The binder covers a surface of UPF0235 protein ENP62_00540, from Bacteria candidate phyla, made up of the end of a helix, the loop after it and the neighbouring strands. Two phenylalanines and several aliphatic side chains lie there, along with two arginines. The binder is a 117-residue nanobody, numbered sequentially rather than by an antibody scheme. All structures and binding outcomes here are computed predictions, and none has been measured.

Target sequence: MVRVRVRVKPGSAKNQVVRNPDGSLTVAVREPPVEGRANRAAAEMLATFFRVPKSAVRLVAGARSRQKVYDIGV

Starting nanobody: QVQLAESGGGLVQPGGSLRLSCSASGGTFDFPSLGWYRQAPGKQRELVASIVDLGGDITNYADSVKGRFTISRDNVEKRVYLEMNNLKPEDTAVYYCNALKDLTDYWGQGTQVTVSS

Predicted starting complex, target first:
């Protein structure tokens, strides 16, 4: 299991996962920041990036923040 | 365009070892997510091992290969490896190198691994 700091950027022109110099990730999603759409898209993108099922991606902090912490079940 | 090429496959007896190698060309070698997949006849392609670079390597393995297979990368030589030990007949498949960049998968043509007496 690995704990990763993630910055979610909603309403982006494209879906993208970018490594930040401090070891965190920026997750840009096309979905708007409404009704949990951006959060669901970010979780799916993290699952793809780490090659894990979506169930292995668990939000552990920052539910109402663009600065989030996830546990990844590797 | 990015091109991946696998090598190192072959025929081996149960309990044997092989090392697969994958090289990338046709672009910048900066793939944060790399992996090996395999496909046996009549089955769906499955993840074998993945490696993600976040300042250190984060690896993931299929349960069936844990403790027997090791994924590694060499950014200077632009290669990814799969060291396969204690091979079993169930490991028989075509093995594919994979790179993920901008959420787009890039695949090699595959290398055959056959484990048989």
């Amino acid at each position: 299991m690995v704990r990763v700091r993630v910055r979610v950027k909603p309403g982006s022109a494209k879906n993208q996962v970018v490594r930040n110099p401090d070891g965190s990730l920026t997750v840009a999603v096309r979905e708007p920041p409404v009704e949990g759409r951006a959060n669901r898209a970010a979780a799916e993108m993290l699952a793809t990036f780490f090659r894990v099922p979506k169930s292995a991606v668990r939000l552990v902090a920052g539910a109402r923040s663009r600065q989030k912490v996830y546990d990844i079940g590797v | 365009q990015v091109q991946l090429a696998e090598s190192g496959g072959g025929l081996v007896q149960p309990g044997g070892s092989l090392r697969l190698s994958c090289s990338a060309s046709g672009g910048t070698f900066d793939f944060p997510s790399l992996g090996w997949y395999r496909q046996a006849p009549g089955k769906q392609r499955e993840l074998v091992a993945s490696i993600v670079d976040l300042g250190g390597d984060i690896t993931n393995y299929a349960d069936s290969v844990k403790g027997r297979f090791t994924i590694s990368r060499d950014n200077v030589e632009k290669r990814v490896y799969l060291e396969m030990n204690n091979l079993k007949p169930e490991d028989t498949a075509v093995y594919y190198c994979n790179a993920l960049k901008d959420l787009t998968d890039y695949w090699g043509q595959g290398t055959q691994v056959t484990v048989s007496s």

In the starting model, the binder's D30 and D53 form salt bridges with target R19, while its Y37 and N98 hydrogen bond to target R51. Binder P32, V52 and L100 gather around target F49. Each step makes one change to the current lead, the best design so far, and is judged against it.

The first step changes L to M at position 34, in CDR1, where the leucine has no steady contact with the target. Predicted affinity rises, and M34 is carried forward. The methionine makes no steady contact either, so the contacts leave the gain unexplained.

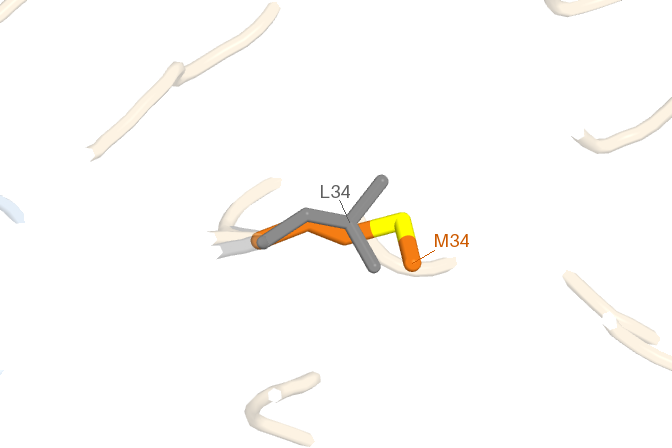
L to M at position 34, with the old side chain gray and the new one orange; target residues, blue in the close-ups, are too distant to be drawn here. Dashes in these pictures mark polar contacts in a single prediction; only those that persist from model to model count as bonds in the text.

Next comes L to M at position 103, in CDR3, where the leucine rests against target N15 and M45. The modelled interaction gets stronger, and this design becomes the current lead. Methionine keeps both contacts and adds target T48, probably because its longer, unbranched chain reaches further along the helix.

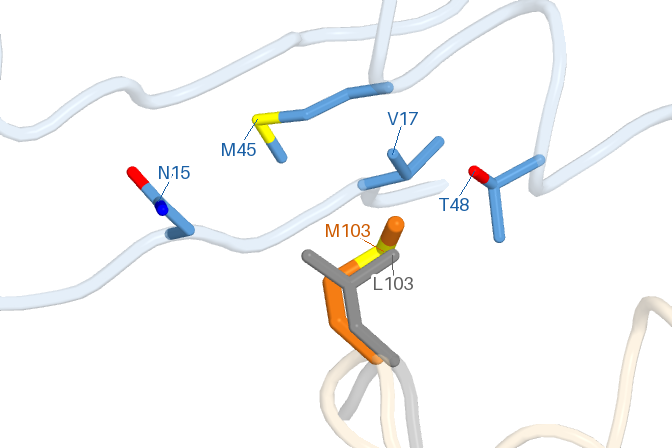
L to M at position 103, with target N15, V17, M45 and T48.

In CDR2, L to F at position 54 replaces a leucine lying against target R19, L25 and F50. The change is predicted to weaken binding greatly. The pose shifts, and the ring meets target V2, V4 and L25. Target R19 loses its salt bridge to D30, its contact with P32 and its hydrogen bond to the backbone of D53. The ring seems too bulky to fit without displacing the binder.

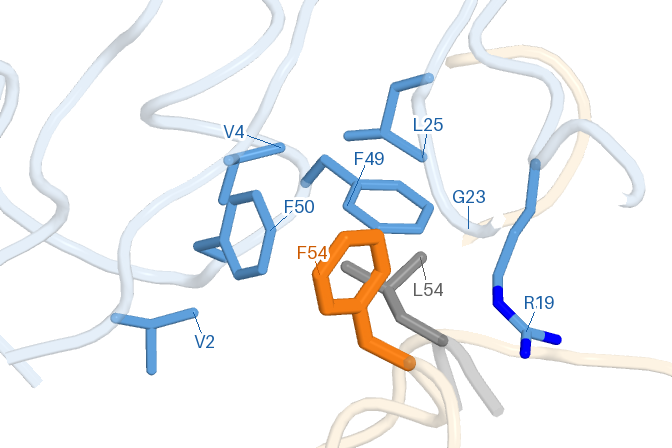
L to F at position 54, with target V2, V4, R19, G23, L25, F49 and F50.

The same leucine, with the same neighbours, is then changed from L to N at position 54. Predicted affinity falls steeply. Asparagine touches target F50 and makes a backbone hydrogen bond to R19, but leaves L25. The same links from D30, P32 and D53 to R19 disappear, though binder S33 gains hydrogen bonds to target R51. Both results suggest that this spot needs leucine's shape as well as its nonpolar character.

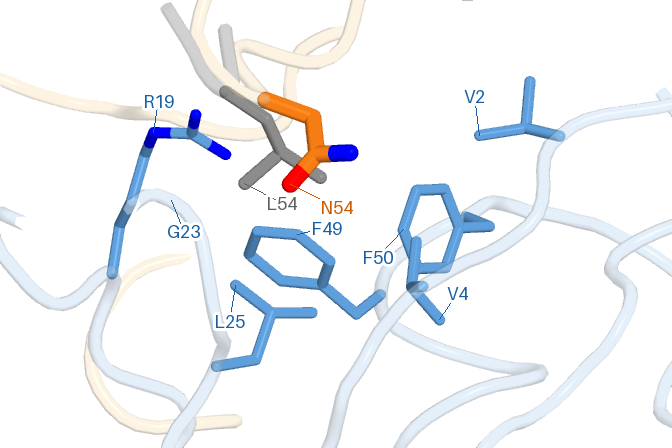
L to N at position 54, with target V2, V4, R19, G23, L25, F49 and F50.

Y takes the place of L at position 100, a CDR3 residue that sits on target T48 and F49. The modelled interaction gets weaker. Tyrosine keeps those contacts and also reaches target R51, but binder S33 no longer lies against F49, and M103 comes off T48. The larger ring may gain its own contacts at its neighbours' expense.

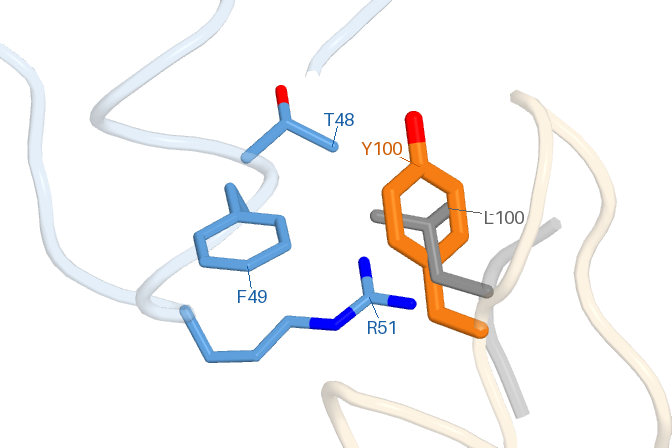
L to Y at position 100, with target T48, F49 and R51.

The following step is S to I at position 33, in CDR1. The serine touches target F49 and hydrogen bonds to its backbone. Binding is predicted to become much weaker. Isoleucine still touches F49 but has no hydroxyl for that bond; binder L100 trades F49 for R51, and M103 loses target N15. The missing bond and the added bulk probably both count.

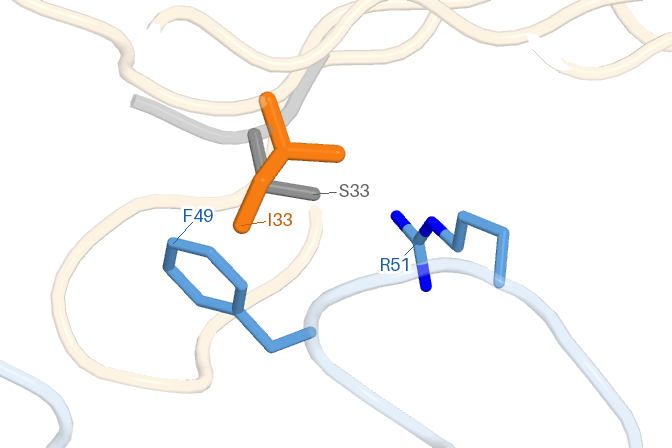
S to I at position 33, with target F49 and R51.

In CDR3, D to N at position 105 alters an aspartate that forms a salt bridge with target R51. Predicted affinity stays about level, and the current lead stands. Asparagine only grazes R51, and binder N60 loses its hydrogen bond to that residue's backbone, while S33 gains hydrogen bonds to R51. The arginine's new partner may make up for what it loses.

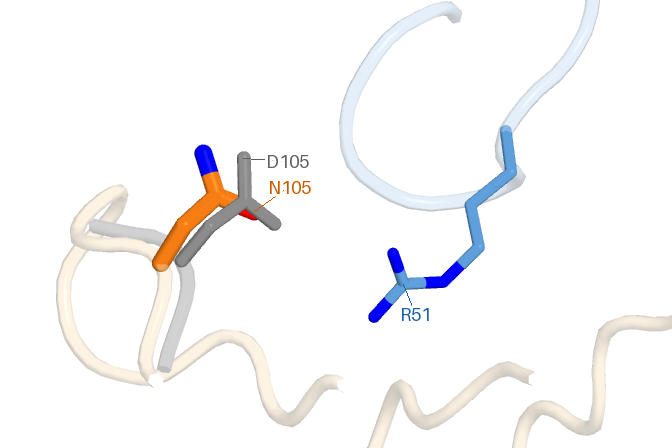
D to N at position 105, with target R51.

M to V at position 103 returns to the methionine that spans target N15, M45 and T48. This is predicted to weaken binding. Valine keeps N15 and M45 but misses T48, as the original leucine did, which supports the idea that reach matters here.

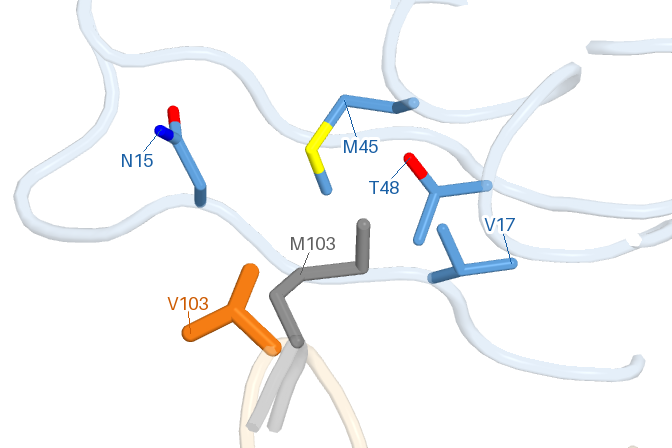
M to V at position 103, with target N15, V17, M45 and T48.

At the start of CDR2, S to I at position 50 replaces a serine that lies against target R51. The modelled interaction gets far weaker. Isoleucine touches both F50 and R51 of the target, but binder N60 loses its hydrogen bond to the R51 backbone. A large branched side chain probably crowds this part of the interface.

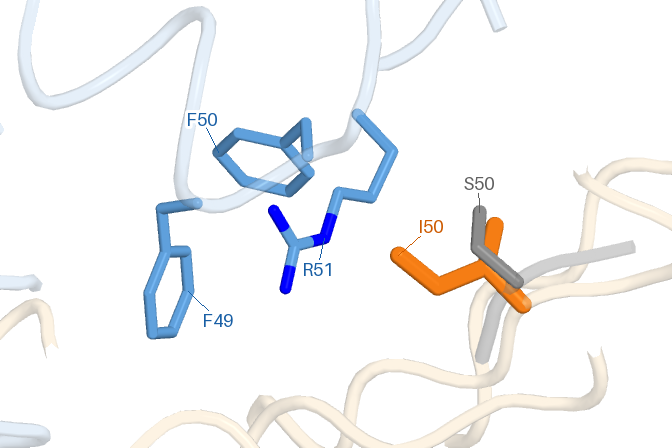
S to I at position 50, with target F49, F50 and R51.

Another step at that serine beside target R51 changes S to T at position 50. Predicted affinity falls, though less than with isoleucine. Threonine retains the hydroxyl and the R51 contact, yet the N60 hydrogen bond goes again. That bond was also lost at little cost when position 105 changed, so it is unlikely to be the whole reason. The penalty grows with side chain size, which suggests a tight space.

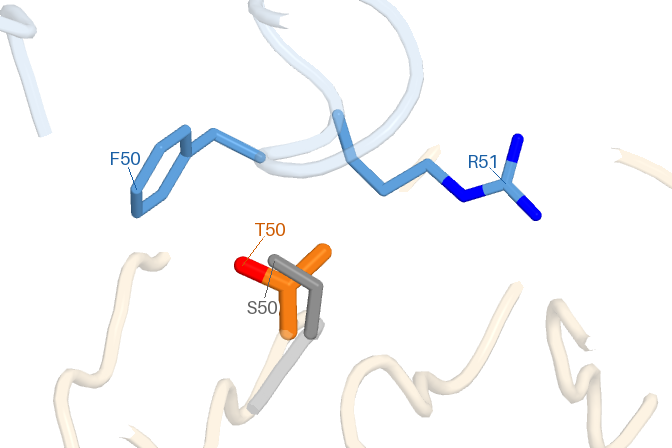
S to T at position 50, with target F50 and R51.

I to T at position 58 concerns a CDR2 isoleucine that rests on target V2 and V74, at the two ends of the target chain. The change is predicted to weaken binding sharply. Threonine touches the same valines, while binder P32 loses contact with target R19. A smaller, more polar side chain presumably covers this hydrophobic patch less well.

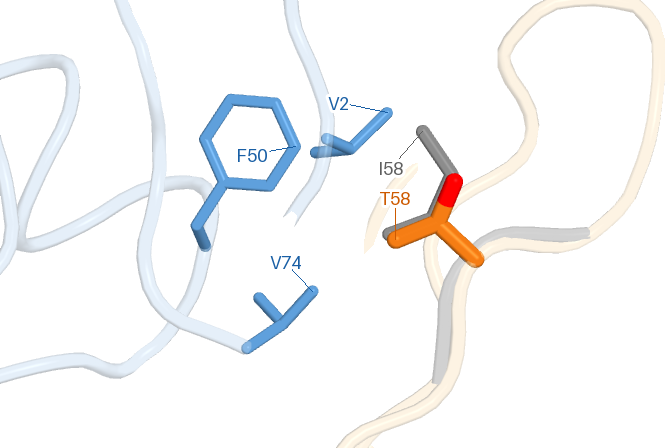
I to T at position 58, with target V2, F50 and V74.

The methionine against target N15, M45 and T48 is next changed from M to I at position 103. The modelled interaction weakens. Isoleucine only brushes N15 and M45 and misses T48, and binder L100 comes away from target F49. Like valine, it branches close to the backbone and appears unable to match methionine's reach.

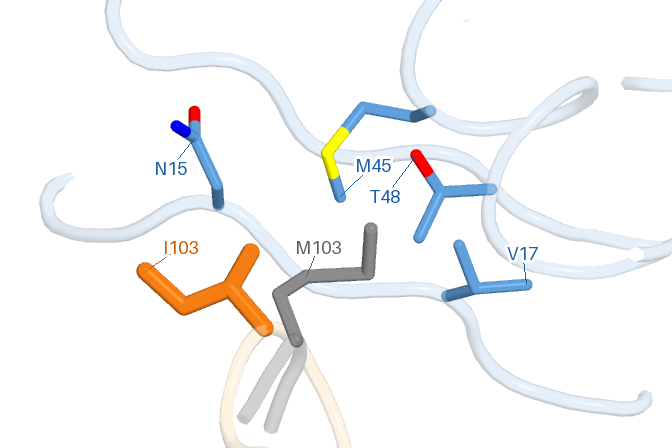
M to I at position 103, with target N15, V17, M45 and T48.

In CDR3, N to E at position 98 replaces an asparagine that hydrogen bonds to target R51. Predicted binding is essentially unchanged, so N98 stays. The glutamate forms a salt bridge with R51, and binder S33 and the M34 backbone gain hydrogen bonds to it, but Y37, N60 and D105 lose their bonds to that residue. The arginine seems to exchange one set of partners for another of similar worth.

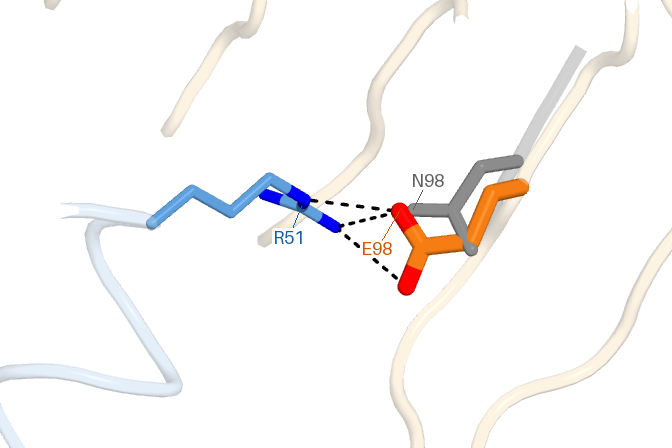
N to E at position 98, with target R51.

D to E at position 53, in CDR2, lengthens a residue that holds target R19 by a salt bridge and a backbone hydrogen bond. The change is predicted to strengthen binding, and E53 joins M34 and M103 in the current lead. Glutamate keeps the salt bridge without the backbone bond, while binder L54 leaves target F50 and gains V4 and G23. The extra length may preserve the charge pair while letting the leucine settle against the strands.

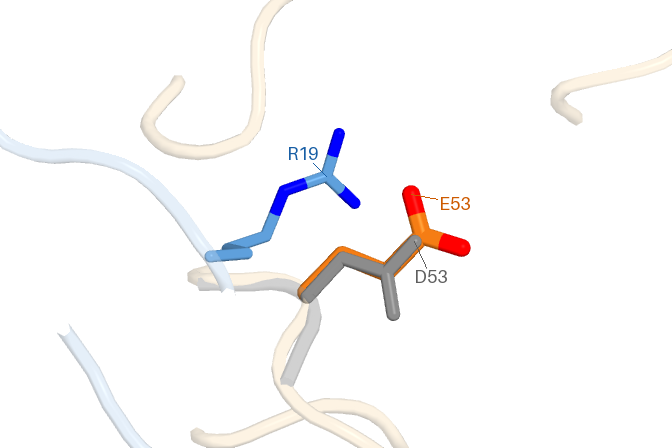
D to E at position 53, with target R19.

T to W at position 59 replaces a CDR2 threonine in only slight contact with target V74. Predicted affinity drops. Tryptophan makes no more of V74 than threonine did. Elsewhere, binder E53 gains a backbone hydrogen bond to target R19, L54 regains F50, M103 trades N15 for V17, and S33 no longer lies against F49. These scattered shifts give no clear cause for the loss.

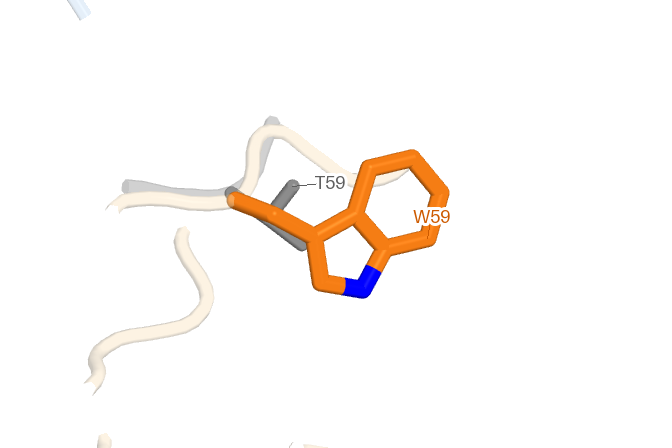
T to W at position 59, with no target residue near enough to be drawn.

L to E at position 100 changes a leucine that now touches target T48, F49 and R51. Modelled binding becomes far weaker. The prediction settles on no reliable arrangement of the complex, so new contacts cannot be assigned. Although R51 is close, a carboxylate is probably a poor cover for F49. Given the tyrosine result too, a medium-sized aliphatic residue appears to suit this position.

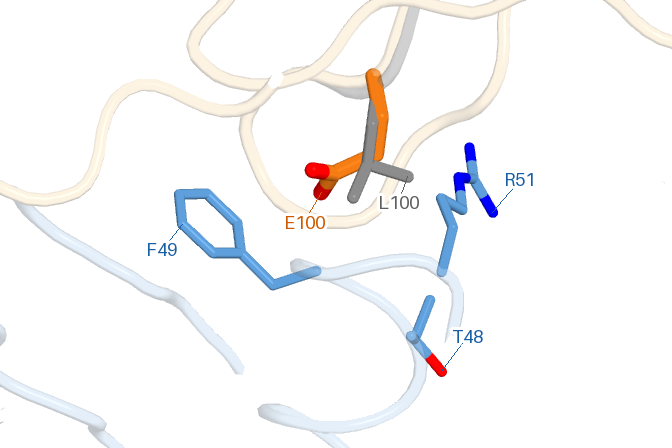
L to E at position 100, with the variant laid onto the earlier design's pose beside target T48, F49 and R51.

In CDR2, V to A at position 52 trims a binder valine that sits against target F49 and F50. Predicted affinity falls a long way. The binder adopts a different pose, with the alanine next to target Q16. The valine's contact with the phenylalanines probably helps fix the binder's position, and a lone methyl group seems too small for the job.

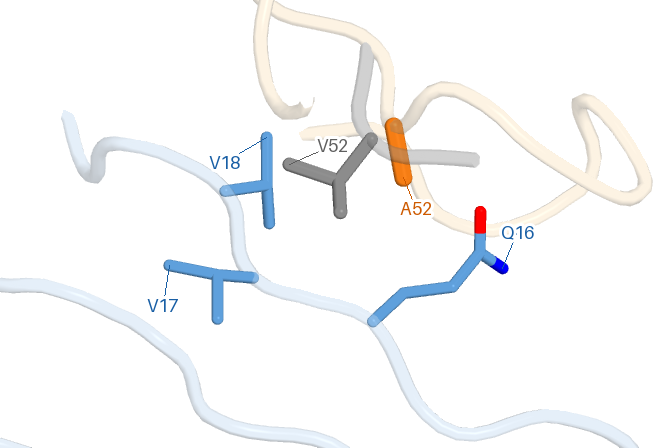
V to A at position 52, with the old binder laid onto the new pose beside target Q16, V17 and V18.

K to E at position 101 reverses the charge of a CDR3 residue with no steady target contact. The modelled interaction holds about even, and K101 is kept. The glutamate also stays clear of the target. Binder S33 and the M34 backbone gain hydrogen bonds to target R51, while N60 and D105 lose their bonds to it, again suggesting that R51 has several comparable arrangements.

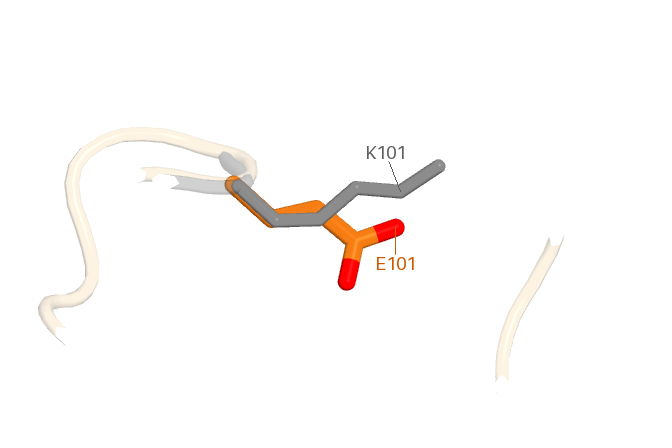
K to E at position 101, with no target residue near enough to be drawn.

The best design overall carries L to M at position 34, D to E at position 53 and L to M at position 103. It is predicted to bind far more strongly than the starting nanobody, and its interface is modelled with confidence.

Final nanobody: QVQLAESGGGLVQPGGSLRLSCSASGGTFDFPSMGWYRQAPGKQRELVASIVELGGDITNYADSVKGRFTISRDNVEKRVYLEMNNLKPEDTAVYYCNALKDMTDYWGQGTQVTVSS

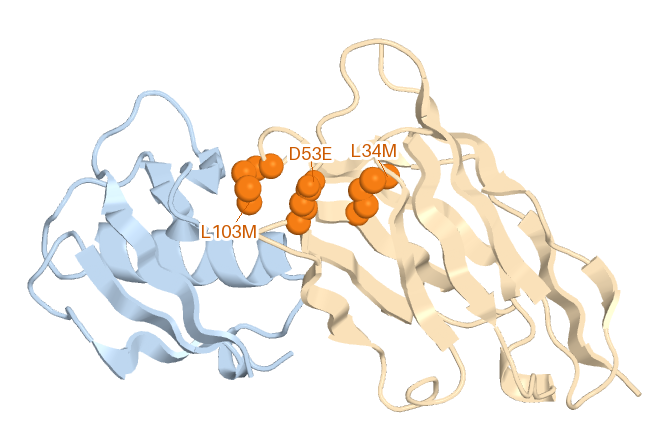
The whole final complex, with the target pale blue, the binder pale orange and the side chains that differ from the start as orange spheres.

For this target, the predictions favor closely fitted, nonpolar side chains on the hydrophobic surface. On the binder, that means valine at 52 against target F49 and F50, leucine at 54 against V4 and L25, isoleucine at 58 on V2 and V74, and leucine at 100 over T48 and F49. Position 103 does best with methionine, which spans target N15, M45 and T48. Methionine is also favored at 34, for reasons the contacts do not show.

Among the polar positions, the predictions favor serine at 33, which bonds to the target's F49 backbone, and a small serine at 50 beside target R51. Target R19 is met by the binder's D30 and an acid at 53, preferably glutamate. Target R51 accepts varied polar partners, and neither adding a salt bridge from 98 nor removing the one from 105 moves predicted affinity much.

The changes to avoid, going by the models, are large rings at binder positions 54, 59 and 100, polar or charged replacements at 54, 58 and 100, a smaller residue at 52, and side chains that branch near the backbone at 33, 50 and 103.